A minibinder for a Planktothrix DUF1830 protein

The target is a DUF1830 domain-containing protein from Planktothrix: MQTVKLAVDSMKTEILCGYKNPTKQVQILRMETTVRGYFERVIFPGEYCLFVGESNMDLEVYSSGDPTRIELEKISCDTLKVEETE

The starting design is an 85-residue minibinder: MLKGLSKKQLIRVIRLIGRIHRKIAGGNYSEEDKKFLYALTYVMIKPAKGFPPHKESDERVKKILEKYYKKHPSPELKEIIDALN

This is the structural model for those sequences.
């Protein structure tokens, strides 16, 4: 008798991600995750953030060095994956 | 809530940003001045992009603004702080 695994219909794999703000500007990290829902973090210059991302998902990075303009950069969570050492 | 900022309040945030930028560019500034700029920039981005309230981020930023207000009170900053409640 095959046990019914709860079919979590997840097309995404959760991954542990790390991001450091390399700029001199405050950044807002933002994602609409499928498992955990809305993600947001305010990250000041030089700060590091560990967070749970998803494969094939982009982290949105908002910043503004000039109040007339808000910049958006998208960074793949796959590129931010924290690798197991050794 | 940050979604409640009026157009006038957003303009005031932008003007405060301009003022603190000039202070920092003038070279006589502290780490508190930089944190104030970061907090104001957050307050500007959220309503401009229509992001929803986020309790942890909003509280962190509000504390920075309140700390700065205690040292540098102004009616404009008080209005912005009150709008965060």
């Amino acid at each position: 008798m095959q046990t019914v695994k709860l079919a979590v219909d997840s097309m995404k794999t959760e991954i542990l991600c790390g991001y450091k703000n390399p700029t001199k500007q405050v950044q807002i990290l933002r994602m609409e995750t499928t498992v955990r829902g809305y993600f947001e973090r305010v990250i000041f210059p030089g700060e590091y953030c560990l967070f749970v991302g998803e494969s094939n998902m982009d982290l949105e990075v908002y910043s503004s060095g000039d109040p007339t303009r808000i910049e958006l950069e998208k960074i793949s969570c796959d590129t931010l994956k924290v690798e197991e050492t050794e | 809530m940050l979604k409640g900022l009026s157009k006038k309040q957003l303009i005031r945030v932008i003007r405060l940003i301009g003022r603190i930028h000039r202070k920092i560019a003038g070279g006589n500034y502290s780490e508190e001045d930089k944190k104030f700029l970061y907090a104001l920039t957050y307050v500007m981005i959220k309503p401009a992009k229509g992001f929803p309230p986020h309790k942890e981020s909003d509280e962190r930023v509000k504390k920075i603004l309140e700390k700065y207000y205690k040292k540098h009170p102004s009616p404009e900053l008080k209005e912005i702080i009150d709008a965060l409640n």

The site spans several target strands and their loops. Binder helix 2 lies across the target's nonpolar Val26, Ile28, Val42 and Ile70 and pairs a lysine with its Glu40. The binder's following loop reaches target Arg30, Tyr38 and Tyr62, while helix 3 meets target Val42, Phe44 and Glu47.

Every structure and binding outcome here is computed, not measured. Each mutant is built on and compared with the reference, the best design so far, and its mutations are carried forward only if it does better.

1. Where does p.Ala48Lys stand relative to the reference? Prediction: far behind. Binder Ala48, in helix 2, only grazes target Ile70, yet with lysine the model finds no reliable binding mode. A long, charged side chain may be hard to accommodate beside that nonpolar residue.

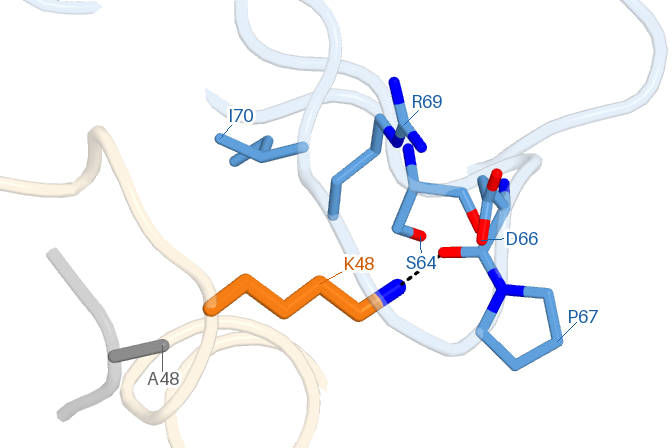
The p.Ala48Lys site, with the old side chain gray, the new one orange, and target residues including Pro67 and Ile70 blue. In every panel, a dashed line is a polar contact in that particular model; the text follows the consensus of the predictions, so the two can differ.

2. Does p.Glu56Tyr weaken or strengthen binding? Prediction: it weakens it greatly. Binder Glu56, in helix 3, has no consistent partner on the target, but the tyrosine mutant cannot be placed with confidence. The contacts do not explain this loss.

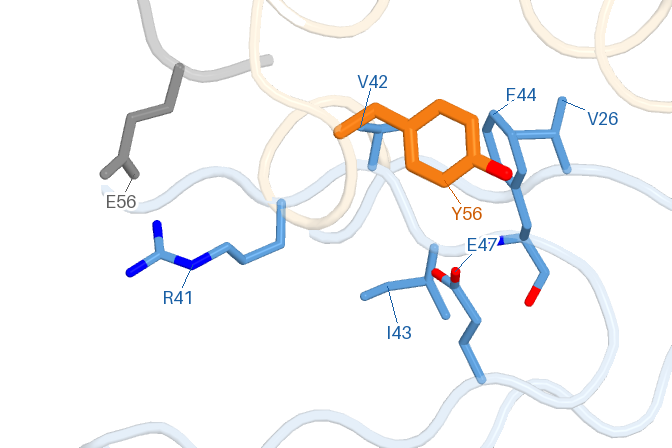
The p.Glu56Tyr mutant laid onto the reference pose, near target Arg41, Val42, Phe44 and Glu47.

3. If p.His54Asn were made, would the binder lose grip? Prediction: yes, its grip would loosen sharply. His54, in the binder's loop, rests against target Glu40, and with asparagine the complex becomes uncertain. The smaller amide may be a poor substitute for the ring's packing surface.

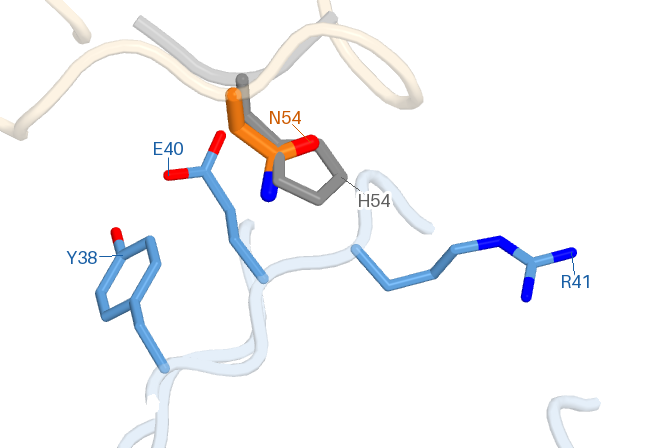
The p.His54Asn site beside target Tyr38, Glu40 and Arg41.

4. Would dropping p.Thr41Met + p.Tyr42Trp + p.Met44Leu from the panel mean missing a better binder? Prediction: no, binding declines steeply. In binder helix 2, Thr41 touches target Val26, Tyr42 covers target Ile28 and Val42 and hydrogen-bonds to Glu40, and Met44 meets target Pro67 and Ile70. The mutant has no dependable pose. Added bulk may crowd this face, but no single mutation can be blamed.

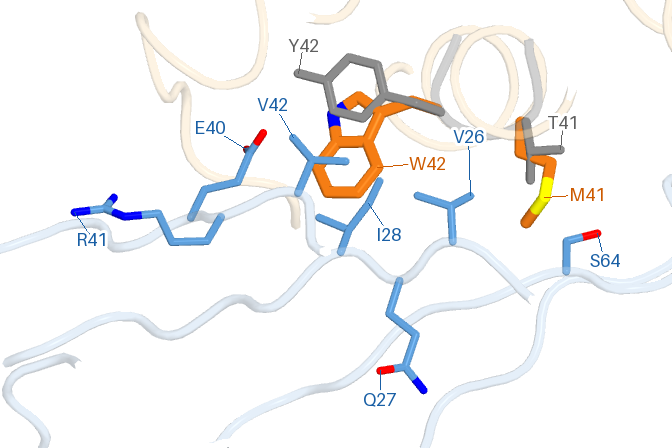
The p.Thr41Met and p.Tyr42Trp mutations laid onto the reference pose, with target Val26, Ile28, Glu40 and Val42.

5. Gain, loss or no change from p.Arg60Met? Prediction: a large loss. Binder Arg60, in helix 3, forms a salt bridge with target Glu47, hydrogen-bonds to the target's Val42 backbone and leans on its Phe44. Methionine can supply neither polar interaction, which may be why no convincing complex emerges.

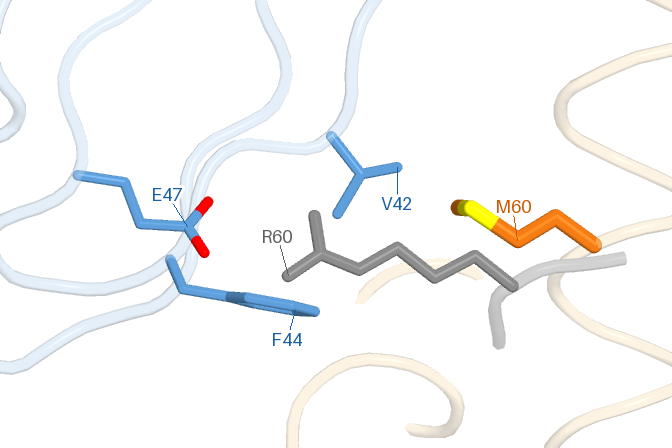
The p.Arg60Met site with target Val42, Phe44 and Glu47.

6. How does p.Ile64Trp compare with the reference? Prediction: it falls far behind. Binder Ile64, further along helix 3, sits against target Phe44. Tryptophan leaves the binder's placement in doubt, perhaps because its double ring needs more room than this contact allows.

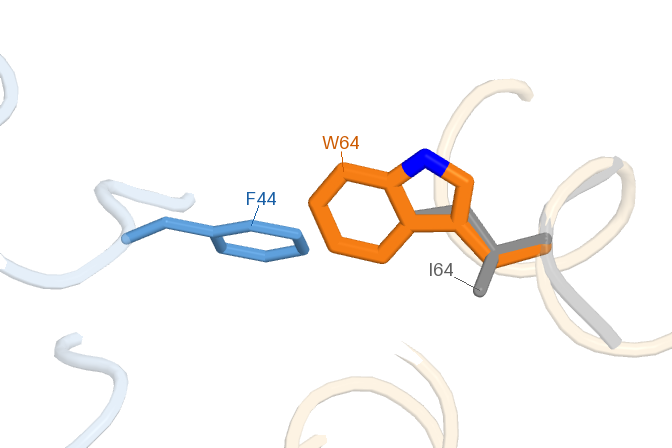
The p.Ile64Trp mutant laid onto the reference pose beside target Phe44.

7. Does p.Ser57Trp strengthen or weaken binding? Prediction: it weakens it severely. The binder's small Ser57, in helix 3, lies against target Val42, and the mutant yields no trustworthy arrangement. So large a ring probably keeps the helix from approaching the target strand.

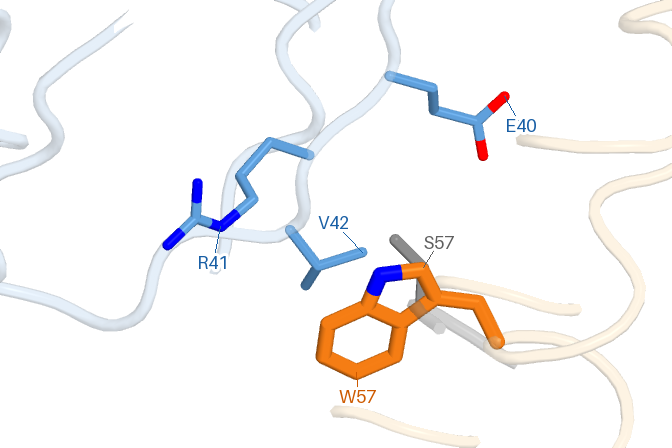
The p.Ser57Trp site facing target Glu40, Arg41 and Val42.

8. Would p.Ile14Leu loosen the binder's hold? Prediction: yes, by a wide margin. Binder Ile14, in helix 1, only brushes target Pro67, yet its isomer leucine leaves the model unsure of the complex. That faint contact does not account for so large an effect.

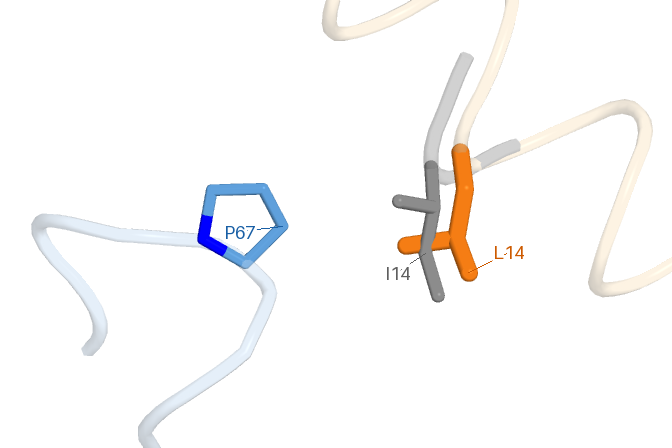
The p.Ile14Leu site near target Pro67.

9. If we set aside p.Tyr38Asn + p.Lys46Ser + p.Phe51Arg, do we miss a better binder? Prediction: no, binding is far poorer. In helix 2, binder Tyr38 contacts target Val26, Phe44 and Pro45, while binder Lys46 lies on target Ile28 and forms a salt bridge with Glu40. Phe51, in the binder's loop, meets target Arg30 and Tyr62. No reliable pose survives the combined change, and the costs of losing the rings and the salt bridge cannot be separated here.

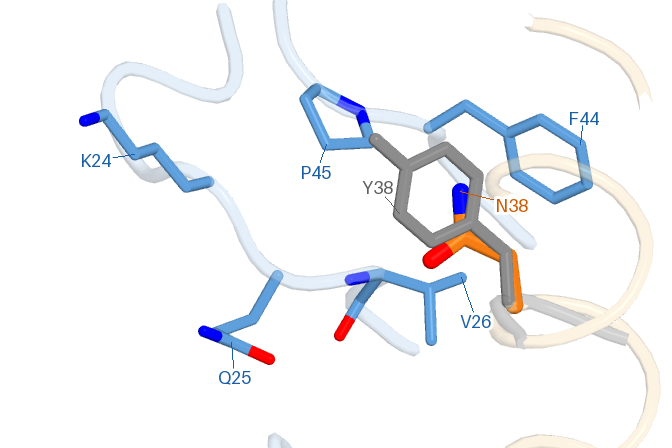
The p.Tyr38Asn mutation laid onto the reference pose, with target Val26, Phe44 and Pro45.

10. Gain, loss or no change from p.Phe51Met? Prediction: a heavy loss. With methionine replacing the loop's ring against target Arg30 and Tyr62, the binder has no clear placement. Both side chains are nonpolar, so the flat aromatic shape seems to matter.

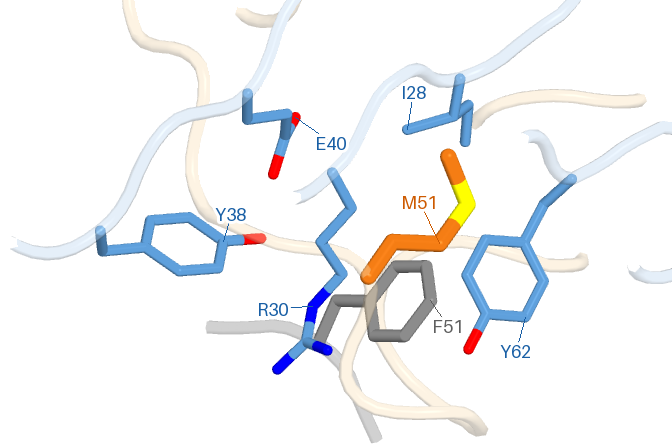
The p.Phe51Met mutant laid onto the reference pose, near target Ile28, Arg30 and Tyr62.

11. Where does p.Lys49Leu stand against the reference? Prediction: ahead, and it becomes the new reference. At this helix 2 position, both side chains contact target Tyr62 and Ile70, but leucine presumably suits that largely nonpolar patch because it brings no charge. Binder Ile45 gains contact with target Pro67, and binder Phe51 with target Ile28. In exchange, binder Ile17 leaves target Pro67, binder Met44 leaves target Ile70, and binder Tyr42 loses its hydrogen bond to target Glu40.

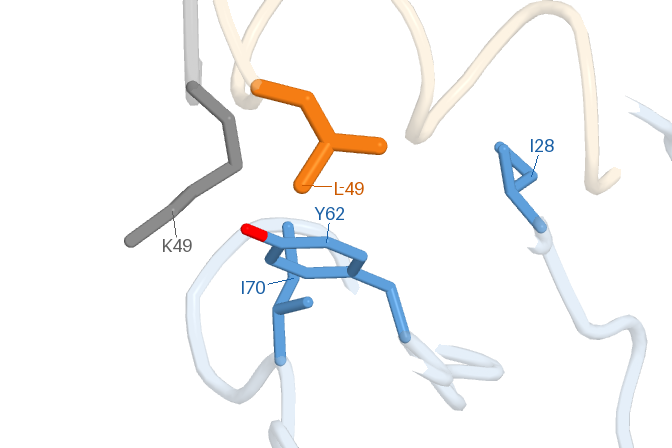
The p.Lys49Leu site with target Ile28, Tyr62 and Ile70.

12. Does p.Leu49Phe weaken or strengthen binding? Prediction: it weakens it greatly, so leucine stays. Phenylalanine touches the same target residues, Tyr62 and Ile70, so the contacts alone give no reason. Taken with the lysine result, this suggests that the patch favors a nonpolar side chain of moderate size.

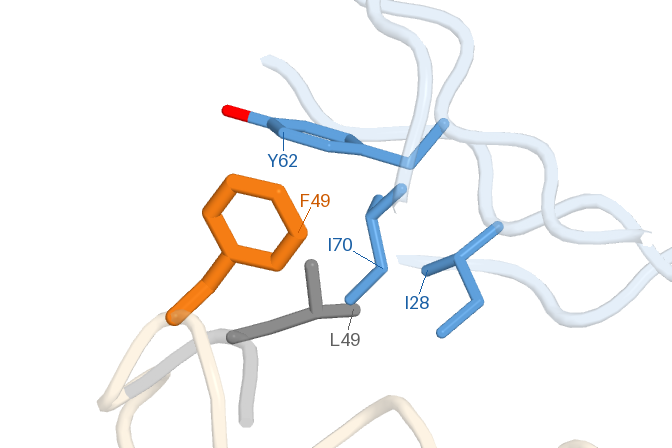
The p.Leu49Phe site with target Ile28, Tyr62 and Ile70.

13. If p.Tyr42Met were made, would the binder lose grip? Prediction: yes, a great deal. Binder Tyr42 no longer hydrogen-bonds to target Glu40 in this reference, but it still covers target Ile28 and Val42. Methionine gives no credible pose, which suggests that the ring's broad packing surface is valuable in itself.

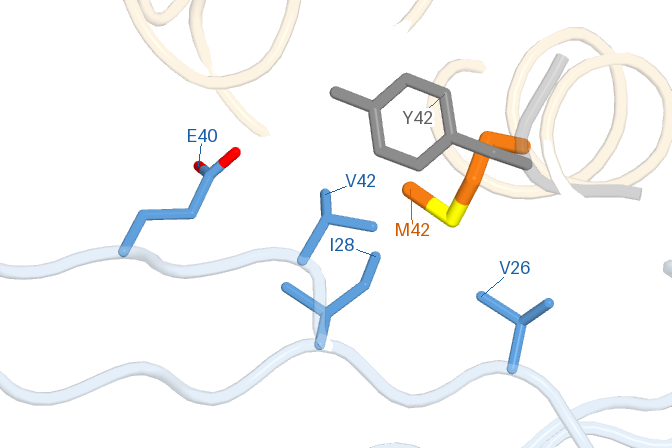
The p.Tyr42Met site among target Val26, Ile28, Glu40 and Val42.

14. Would leaving p.Ser57Asp off the panel mean missing a better binder? Prediction: yes, it binds better, and it joins Leu49 in the reference. Aspartate keeps serine's contact with target Val42, adds a hydrogen bond to that residue's backbone and touches target Arg41, although it lies near the like charge of target Glu40. A short polar group seems to fit where tryptophan does not. Elsewhere, binder Phe51 gains contact with target Glu40, while binder Ile45 and His54 lose target Pro67 and Tyr38, respectively. Binder Arg60 gives up its own hydrogen bond to the target's Val42 backbone.

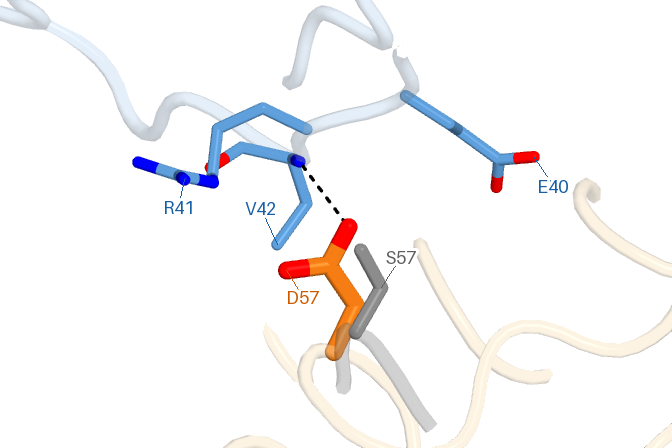
The p.Ser57Asp site facing target Glu40, Arg41 and Val42.

15. Gain, loss or no change from p.Gly18Met? Prediction: essentially no change, so glycine stays. Neither residue makes lasting contact with the target from this position in binder helix 1, and the added side chain apparently contributes little.

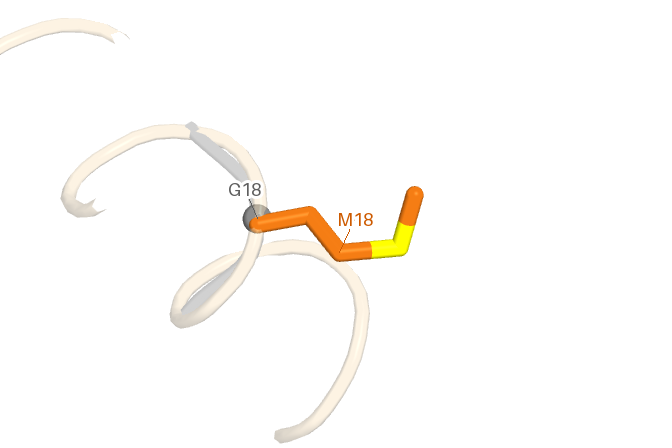
The p.Gly18Met site, with no target residue close enough to draw.

16. Where does p.Gln9Glu + p.Leu37Met + p.Pro47Gly stand relative to the reference? Prediction: ahead, and all three are carried forward. Binder position 9 lies in helix 1 and positions 37 and 47 in helix 2, and none steadily touches the target before or after. However, binder Met44 regains target Ile70, and binder Ile45 picks up target Tyr62 and Ser63. Binder Asp57 loses both its contact with target Arg41 and its unfavorable closeness to target Glu40. Helix 2 may settle differently on the site, but the gain cannot be assigned to any one mutation.

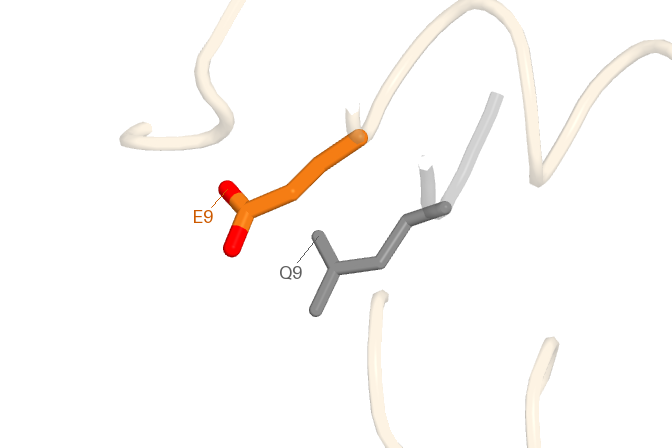
The p.Gln9Glu site, with the old binder laid onto the new pose and no target residue close enough to draw.

The best design overall carries p.Gln9Glu + p.Leu37Met + p.Pro47Gly + p.Lys49Leu + p.Ser57Asp. It is predicted to bind far better than the starting design, and its interface is modelled with confidence.

Its sequence is: MLKGLSKKELIRVIRLIGRIHRKIAGGNYSEEDKKFMYALTYVMIKGALGFPPHKEDDERVKKILEKYYKKHPSPELKEIIDALN

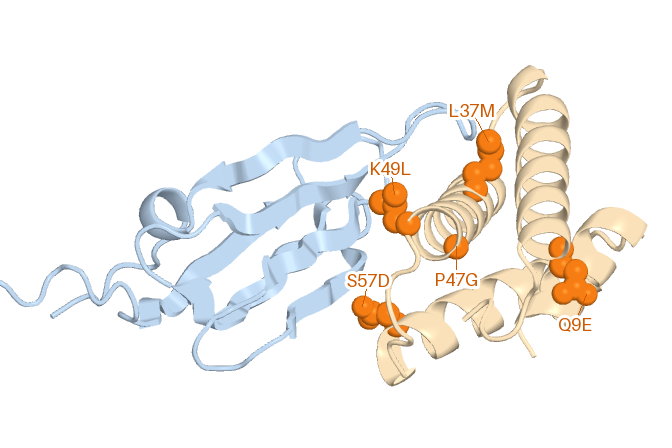
The whole final complex, with the target pale blue, the binder pale orange and the side chains that differ from the start as orange spheres.

What, then, does this target want from a binder? The predictions favor a closely fitted, mostly nonpolar face on helix 2. Binder Tyr38 covers target Val26, Phe44 and Pro45, binder Tyr42 sets its ring on target Ile28 and Val42, and binder Thr41, Met44 and Ile45 fill out the surface, although of these only Tyr42 is tested alone. Against target Tyr62 and Ile70, binder position 49 does better with leucine than with lysine or phenylalanine.

Around that face, the predictions favor the rings of binder Phe51 and His54 in the loop, a short polar aspartate at position 57 beside the target's Val42 backbone, and isoleucine at position 64 against target Phe44. The best design also keeps salt bridges from binder Lys46 and Arg60 to target Glu40 and Glu47, respectively.

The predictions argue against bulky rings at binder positions 49, 57 and 64, lysine at 48, and methionine in place of Tyr42, Phe51 or Arg60. They also favor retaining binder Ile14 and Glu56, a reminder that a position with little target contact is not necessarily free to change.